The starting design is a 76-residue minibinder that lays its first two helices against a largely helical surface of an ATP-binding protein from Actinomycetes. All structures and binding outcomes here are computer predictions, not measurements.

Target sequence: MVIDNAFVIVSGLPASGKSTLARGLAAELGLPVIDKDVILESLYDSLGIGDQAWRYRLSRASDDILFALATDAGRAILVNWWHRDTAPVRIRQLDAQLVEVFCDCDPGLVAERFRTRKRHPGHLDQGLTREEISDRVAVWAAHPGPLGLGGHALIVDTAQTVDITTLAEEVDALIAGTQR

Starting design: SKKKKLRRLKRISPILLRLFAIEKFGSEYDVDLSKEDIKEFISFLKKFFEKNIGDVSDEDLKEVAKFSISEAKSRR

A model of the two together, with the target as the first chain:
Amino acid sequence: MVIDNAFVIVSGLPASGKSTLARGLAAELGLPVIDKDVILESLYDSLGIGDQAWRYRLSRASDDILFALATDAGRAILVNWWHRDTAPVRIRQLDAQLVEVFCDCDPGLVAERFRTRKRHPGHLDQGLTREEISDRVAVWAAHPGPLGLGGHALIVDTAQTVDITTLAEEVDALIAGTQR
Amino acid sequence: SKKKKLRRLKRISPILLRLFAIEKFGSEYDVDLSKEDIKEFISFLKKFFEKNIGDVSDEDLKEVAKFSISEAKSRR
């Protein structure tokens, strides 16, 4: 049923805490998590690591798989670094109730977390200099804020400890309110 | 349900076949798989599905693989 379909869109910069927040929300809301990086890393593990062209191809396939899984699930938490120019159209095509949860994290902290985190080698983003990371984060942060999906958006400060229980209650209320 | 799970697998497996063909043969259009290649593809499907969806029977894996290959041939 179209009225039963609902997605929580977790957005924010790379290394802004999206996956951690999504797992917390999933536990409270009883929803599955469909995380682009989990799918993509499964492809790396199964098909091997390659150059940037191969990474790009697997990344595009993982987006297609994410949307296929979302369509079939009907209700889920979706985690991705959503391209602002193309993702909103695809997300709206799910034709569902949407709640965006935007992980608001200072770009400086994001840069430091990105530099120090462990990451699957297939992403080809290890060994970057501090300057290269800072430049990437600056580009990513040029258009801050939620995607603007036309529905509800919650801004969450993920530089601080998040009250997941309260956040989940807010999300649940918004999903219920938009089903009318 | 088993029918809904199979539908999900069939939605994803054509994407996986194209990637498999590119990796194995250098072309997404080279889908005339030998018996040995089909076994390799099924093994890939099993690994991917177990990680991302859940356990899948060998019978369902074979059905999904045949579906994917048939669909890819019809699109050439």

On the binder's first helix, Ile12, Ile15 and Leu19 cover a hydrophobic strip that includes target Leu43, Leu47, Leu58, Ile65 and Leu69. At one end, binder Arg7 and Arg8 form salt bridges with target Asp72; at the other, binder Glu23 meets target Trp54. The second helix brings Phe44 and Phe48 to the same strip, while its Lys51 pairs with target Asp45 and its Asn52 hydrogen-bonds to target Ser42. Each step makes one replacement in the working design, the best binder so far.

## Step 1: Position 20

The first replacement is phenylalanine 20 to leucine, on the first helix, where the ring only grazes target Leu47. The variant is predicted to bind far less avidly than the starting design and is dropped. It cannot be placed reliably on the target. So slight a contact does not explain the loss; the ring may support the binder's own fold.

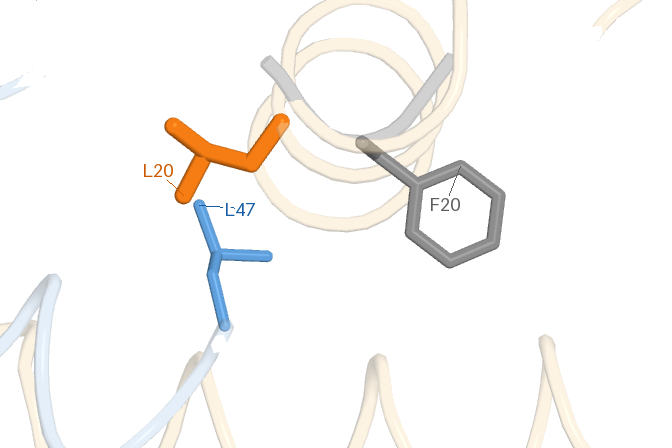
Phenylalanine 20 to leucine, overlaid on the earlier pose near target Leu47, with the old side chain gray, the new one orange and the target blue. These views use one predicted model apiece and draw its polar contacts as dashes; the text goes by what most predictions agree on, which may be fewer bonds.

## Step 2: Position 23

Binder Glu23 rests against target Leu47 and Trp54. After the change of glutamate 23 to lysine, the binder is predicted to bind tighter, and this becomes the working design. Lysine keeps only the Trp54 contact, and binder Ile53 leaves target Leu69. A positive charge plausibly suits the electron-rich indole ring better than a negative one.

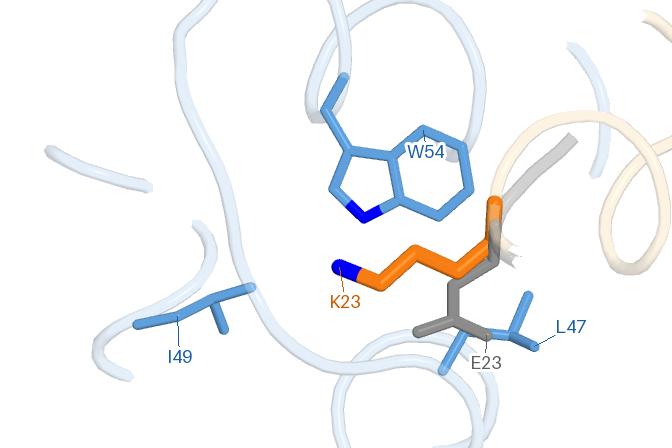
Glutamate 23 to lysine, with target Leu47, Ile49 and Trp54.

## Step 3: Position 4

Early in the first helix, Lys4 just reaches target Asp72. Following the replacement of lysine 4 to arginine, the target is expected to be bound about as well as by the working design, so lysine stays. Arginine offers the same charge and the same marginal contact, which probably explains the tie.

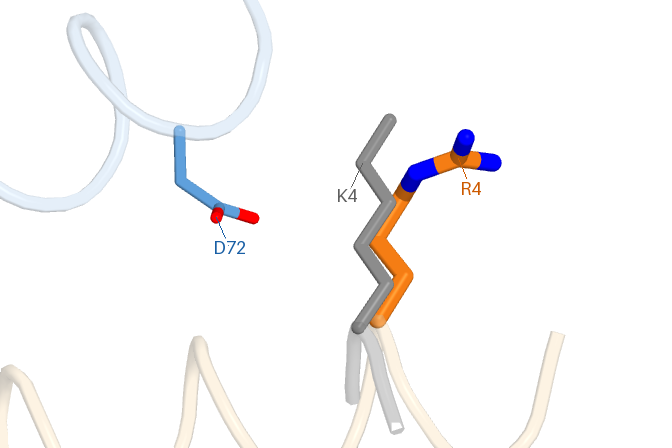
Lysine 4 to arginine, beside target Asp72.

## Step 4: Position 30

Aspartate 30 to asparagine neutralizes a binder loop residue that has no lasting contact with the target. Compared with the working design, its predicted binding is judged worse, and it is set aside. Asparagine also stays clear of the target, while binder Ile53 regains target Leu69. The contacts do not account for the loss.

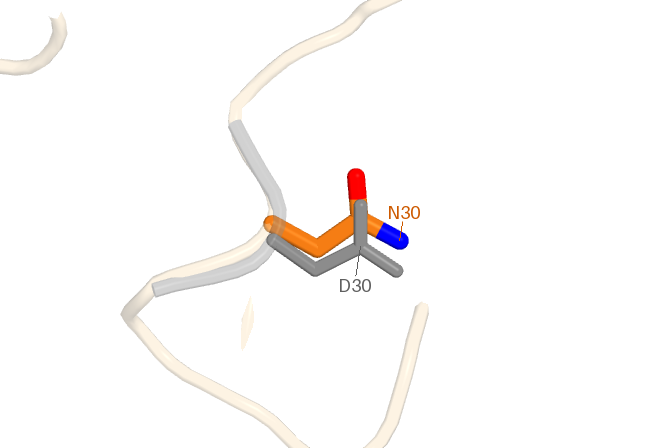
Aspartate 30 to asparagine, with no target residue near enough to draw.

## Step 5: Position 8

Arg8, on the first helix, lies against target Leu69 and forms a salt bridge with Asp72. Judged against the working design, arginine 8 to tyrosine confers diminished predicted binding and is not kept. Tyrosine touches Asp72 but cannot pair with its charge, and it misses Leu69. The ring seems to give up both interactions without supplying a substitute.

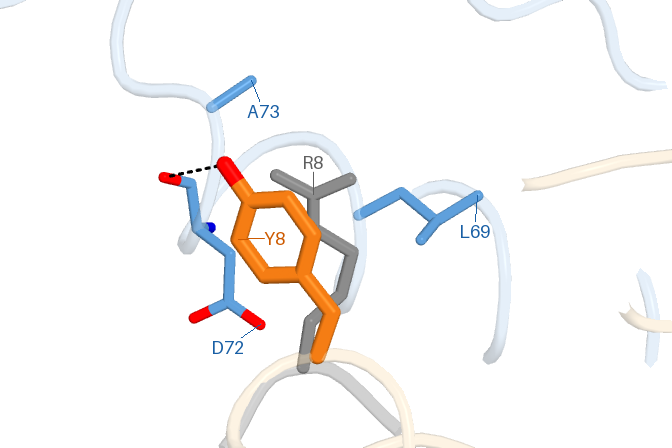
Arginine 8 to tyrosine, with target Leu69, Asp72 and Ala73.

## Step 6: Position 31

Valine 31 to phenylalanine enlarges a loop residue that makes no consistent target contact. When binding is computed, the result is rough parity with the working design, which keeps valine. The ring finds no partner on the target, probably why it matters little. Elsewhere, binder Ile53 picks up target Leu69 and binder Lys51 parts from target Ser42.

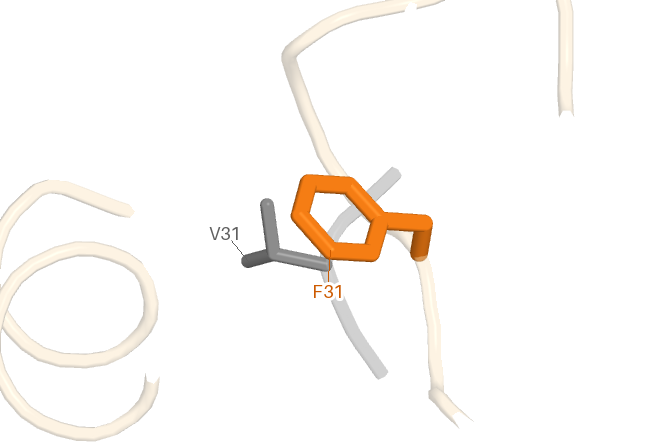
Valine 31 to phenylalanine, with no target residue within drawing range.

## Step 7: Position 43

Serine 43 to lysine adds a charge on the binder's second helix, at a site without steady hold on the target. The variant is expected to bind about as well as the working design and is not adopted. Lysine likewise stays out of the interface, so its charge apparently goes unused. Binder Ile53 and Lys51 change contacts as in the previous step.

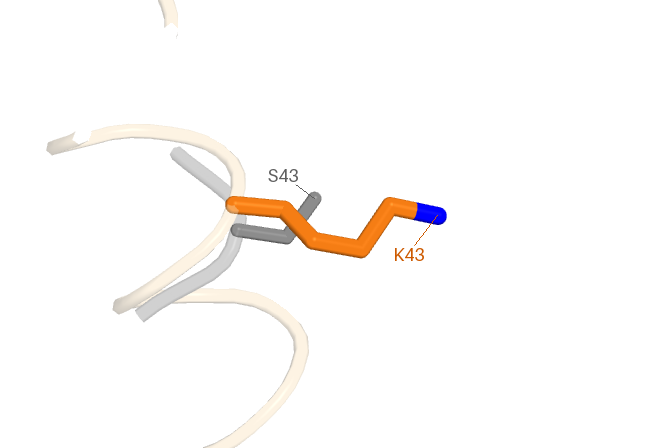
Serine 43 to lysine, with no target residue close enough to show.

## Step 8: Position 12

Ile12, on the first helix, nestles against target Ile65 and Leu69. After the change of isoleucine 12 to tryptophan, the binder is predicted to bind far more loosely, so isoleucine remains. Tryptophan keeps Leu69 but exchanges Ile65 for Ala68.

Other contacts shift along the helix. Binder Arg8 loses target Leu69 and binder Leu19 loses target Arg57, while binder Arg11 gains a salt bridge to target Asp72 and binder Lys23 reaches target Leu47. The bulky indole probably disturbs the seating of the whole helix.

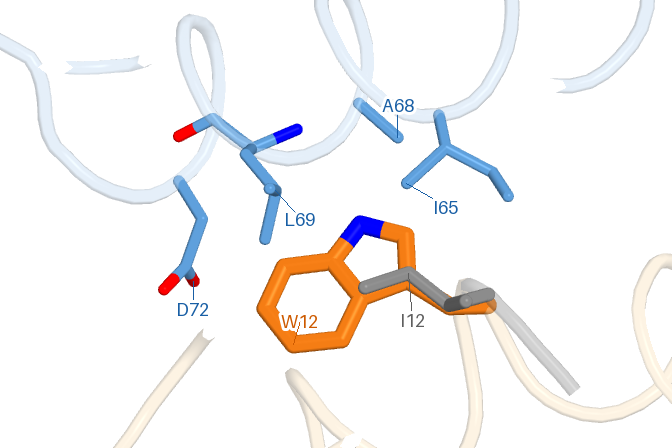
Isoleucine 12 to tryptophan, with target Ile65, Ala68, Leu69 and Asp72.

## Step 9: Position 48

From the second helix, Phe48 sits among target Ile39, Ser42, Leu43 and Ile65. Following the change of phenylalanine 48 to arginine, the target is predicted to be bound far worse than by the working design, which stands. No dependable binding arrangement emerges. Burying a charge in this mostly nonpolar patch is presumably too costly.

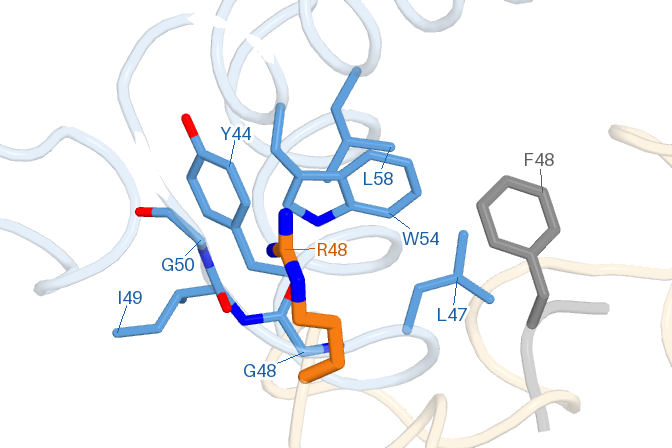
Phenylalanine 48 to arginine, overlaid on the earlier pose, with target residues including Tyr44, Leu47, Trp54 and Leu58.

## Step 10: Position 11

Arginine 11 to tyrosine alters a first-helix residue that leans on target Ala68. Set against the working design, its modelled binding is judged worse, and arginine is retained. Tyrosine touches the same alanine, so the contacts leave the loss unexplained. A flexible, positive side chain may be more at home near target Asp72.

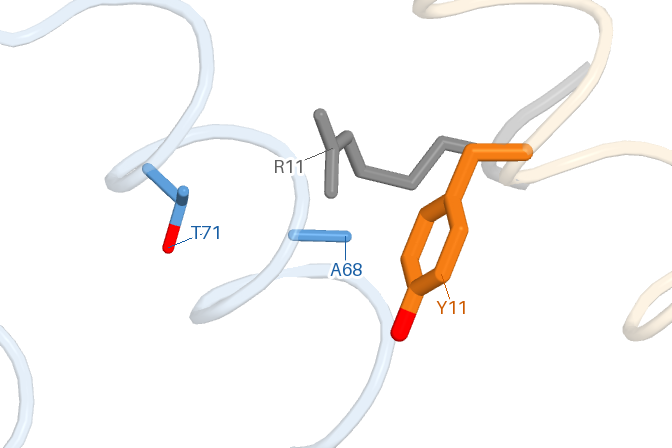
Arginine 11 to tyrosine, with target Ala68 and Thr71.

## Step 11: Position 23

The binder's Lys23 lies along target Trp54. Relative to the working design, lysine 23 to leucine confers greatly diminished predicted binding and is discarded. The variant's placement on the target is uncertain. Since both glutamate and lysine allow a defined complex, this site may need a flexible side chain with a water-compatible tip.

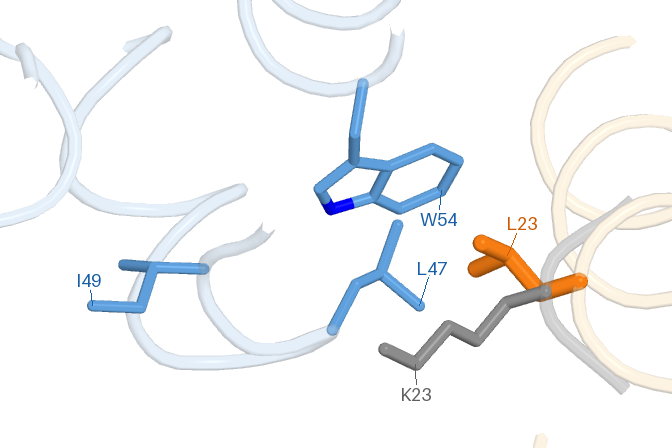
Lysine 23 to leucine, overlaid on the earlier pose, with target Leu47, Ile49 and Trp54.

## Step 12: Position 48

Phenylalanine 48 to glutamate puts an acid where the ring meets target Ile39, Ser42, Leu43 and Ile65. The computed result for binding is a large loss relative to the working design, and the ring stays. As with arginine, no trustworthy complex is found, suggesting that the patch rejects charge of either sign.

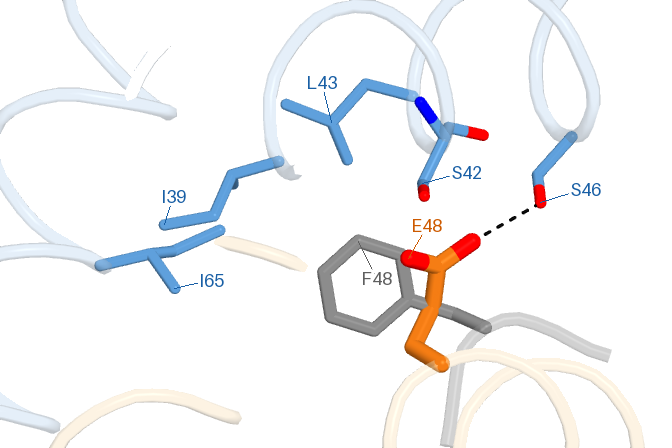
Phenylalanine 48 to glutamate, with target Ile39, Ser42, Leu43, Ser46 and Ile65.

## Step 13: Position 44

Phenylalanine 44 to leucine trims a second-helix residue that touches target Ser46 and Leu47. The variant is predicted to bind more avidly than the working design, and Leu44 is carried forward with Lys23. Leucine contacts only Leu47, and binder Arg8 loses its salt bridge to target Asp72. Lost contacts do not explain a gain, but the smaller side chain may let the helix settle more comfortably.

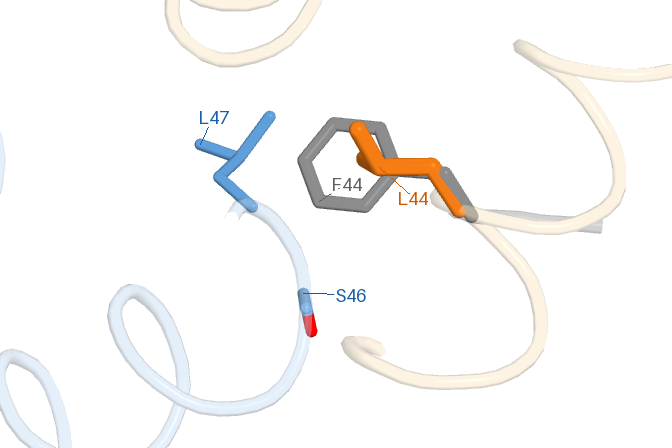
Phenylalanine 44 to leucine, with target Ser46 and Leu47.

## Step 14: Position 48

Phenylalanine 48 to leucine keeps a nonpolar side chain at the site facing target Ile39, Ser42, Leu43 and Ile65. After this replacement, the binder is expected to bind much more loosely, so it is not kept. Leucine holds Ser42 and Leu43 but reaches neither isoleucine. Binder Lys47 loses its packing and backbone hydrogen bond with target Asp45, while binder Leu44 gains target Ser46. Hydrophobicity alone seems insufficient here without the ring's reach.

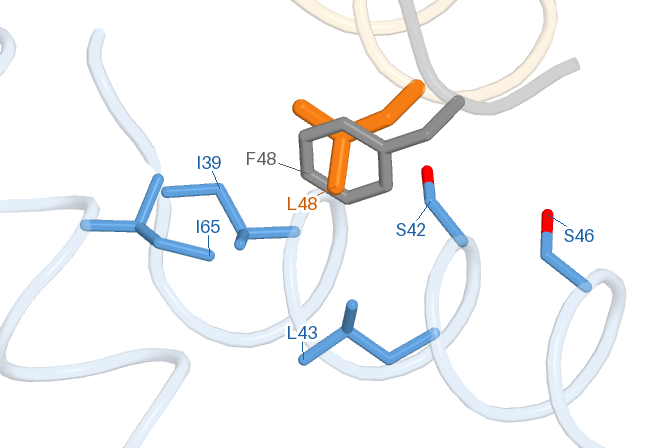
Phenylalanine 48 to leucine, with target Ile39, Ser42, Leu43, Ser46 and Ile65.

## Step 15: Position 44

Binder Leu44 rests on target Leu47. Following the change of leucine 44 to tyrosine, the target is expected to be bound far worse than by the working design, which keeps leucine. Tyrosine touches Ser46 and Leu47, as phenylalanine does, and binder Arg8 recovers its salt bridge to target Asp72. Both rings trail leucine, which suggests crowding, and the hydroxyl may carry a further cost if buried.

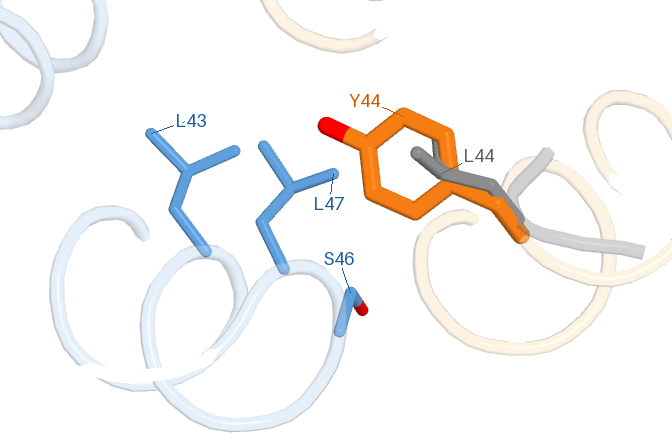
Leucine 44 to tyrosine, with target Leu43, Ser46 and Leu47.

## Step 16: Position 16

Leucine 16 to isoleucine moves the branch point of a first-helix side chain that brushes target Leu43 and Ile65. Its predicted binding is judged about equivalent to that of the working design, which is unchanged. Isoleucine brushes only Leu43, and binder Leu44 adds target Ser46. Such light contacts apparently tolerate a small change in shape.

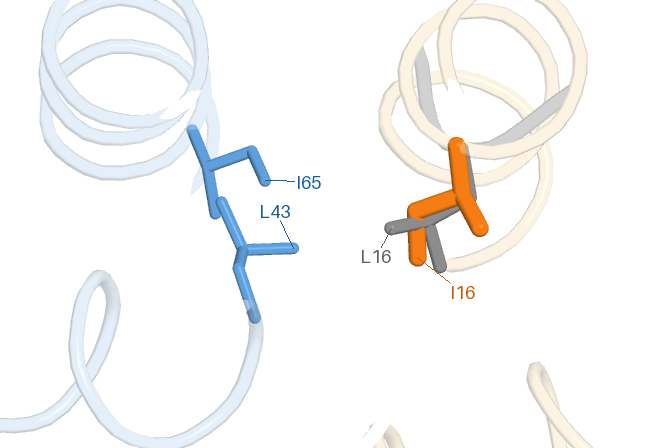
Leucine 16 to isoleucine, with target Leu43 and Ile65.

## Step 17: Position 8

Binder Arg8 still touches target Leu69 and Asp72, now without a salt bridge. Judged against the working design, arginine 8 to leucine confers improved predicted binding, and Leu8 joins Lys23 and Leu44. Leucine keeps both contacts and adds target Ala68. Binder Lys4 settles against Asp72, while binder Arg7 loses its salt bridge there. Unlike tyrosine, tried in an earlier background, leucine covers the nonpolar Ala68 and Leu69, which probably repays the missing charge.

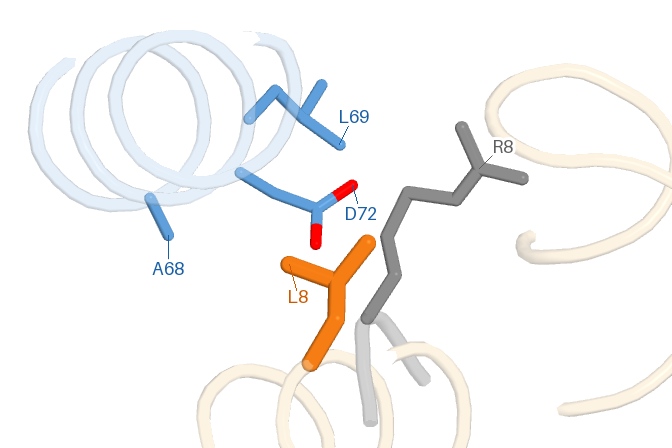
Arginine 8 to leucine, with target Ala68, Leu69 and Asp72.

## Step 18: Position 19

Leucine 19 to phenylalanine enlarges a first-helix residue surrounded by target Leu43, Leu47, Arg57, Leu58 and Ala61. In modelled binding, the result is a loss relative to the working design, so leucine stays. The ring trades Leu43 for target Trp54, and binder Ile12, Ile15 and Ile22 lose target Leu69, Ala61 and Arg57, respectively. The extra bulk probably props the helix away from the surface.

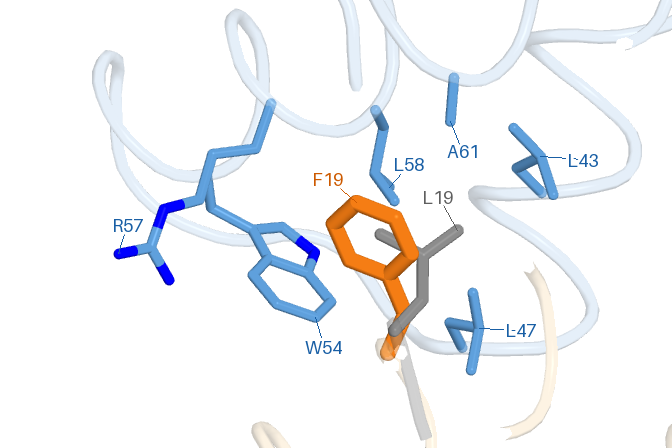
Leucine 19 to phenylalanine, with target Leu43, Leu47, Trp54, Arg57, Leu58 and Ala61.

## The resulting design

The best design overall is that of step 17, combining arginine 8 to leucine, glutamate 23 to lysine and phenylalanine 44 to leucine. It is predicted to bind far better than the starting design, and its interface is modelled with confidence.

Final design: SKKKKLRLLKRISPILLRLFAIKKFGSEYDVDLSKEDIKEFISLLKKFFEKNIGDVSDEDLKEVAKFSISEAKSRR

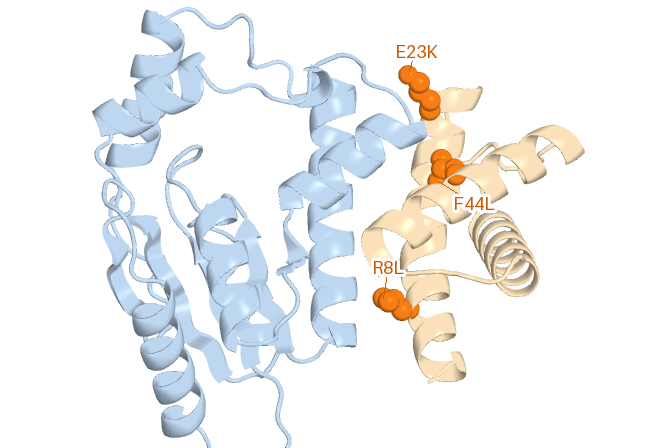
The whole final complex, with the target pale blue, the binder pale orange and the side chains that differ from the start as orange spheres.

The predictions favor closely fitted nonpolar side chains along the target's hydrophobic strip. Binder Leu8, Ile12, Ile15, Leu19 and Ile22 carry the first helix's share, and Leu44, Phe48 and Ile53 the second's. Among the residues tried, positions 8, 12, 19 and 44 do best with branched aliphatic side chains, whereas position 48 needs phenylalanine to span target Ile39 and Ile65. Binder Phe20 is also worth keeping despite its slight contact.

Around this core, the predictions favor lysine at binder position 23, beside target Trp54, and the retention of binder Arg11 and Asp30. Binder Lys4 and Lys47 hydrogen-bond to the backbones of target Asp72 and Asp45, and binder Asn52 to target Ser42, though no step isolates the value of these bonds. The changes to avoid are aromatic bulk at the aliphatic sites, a charged or smaller residue at position 48, and leucine at position 23. Salt bridges to target Asp72 appear to matter less than a good nonpolar fit.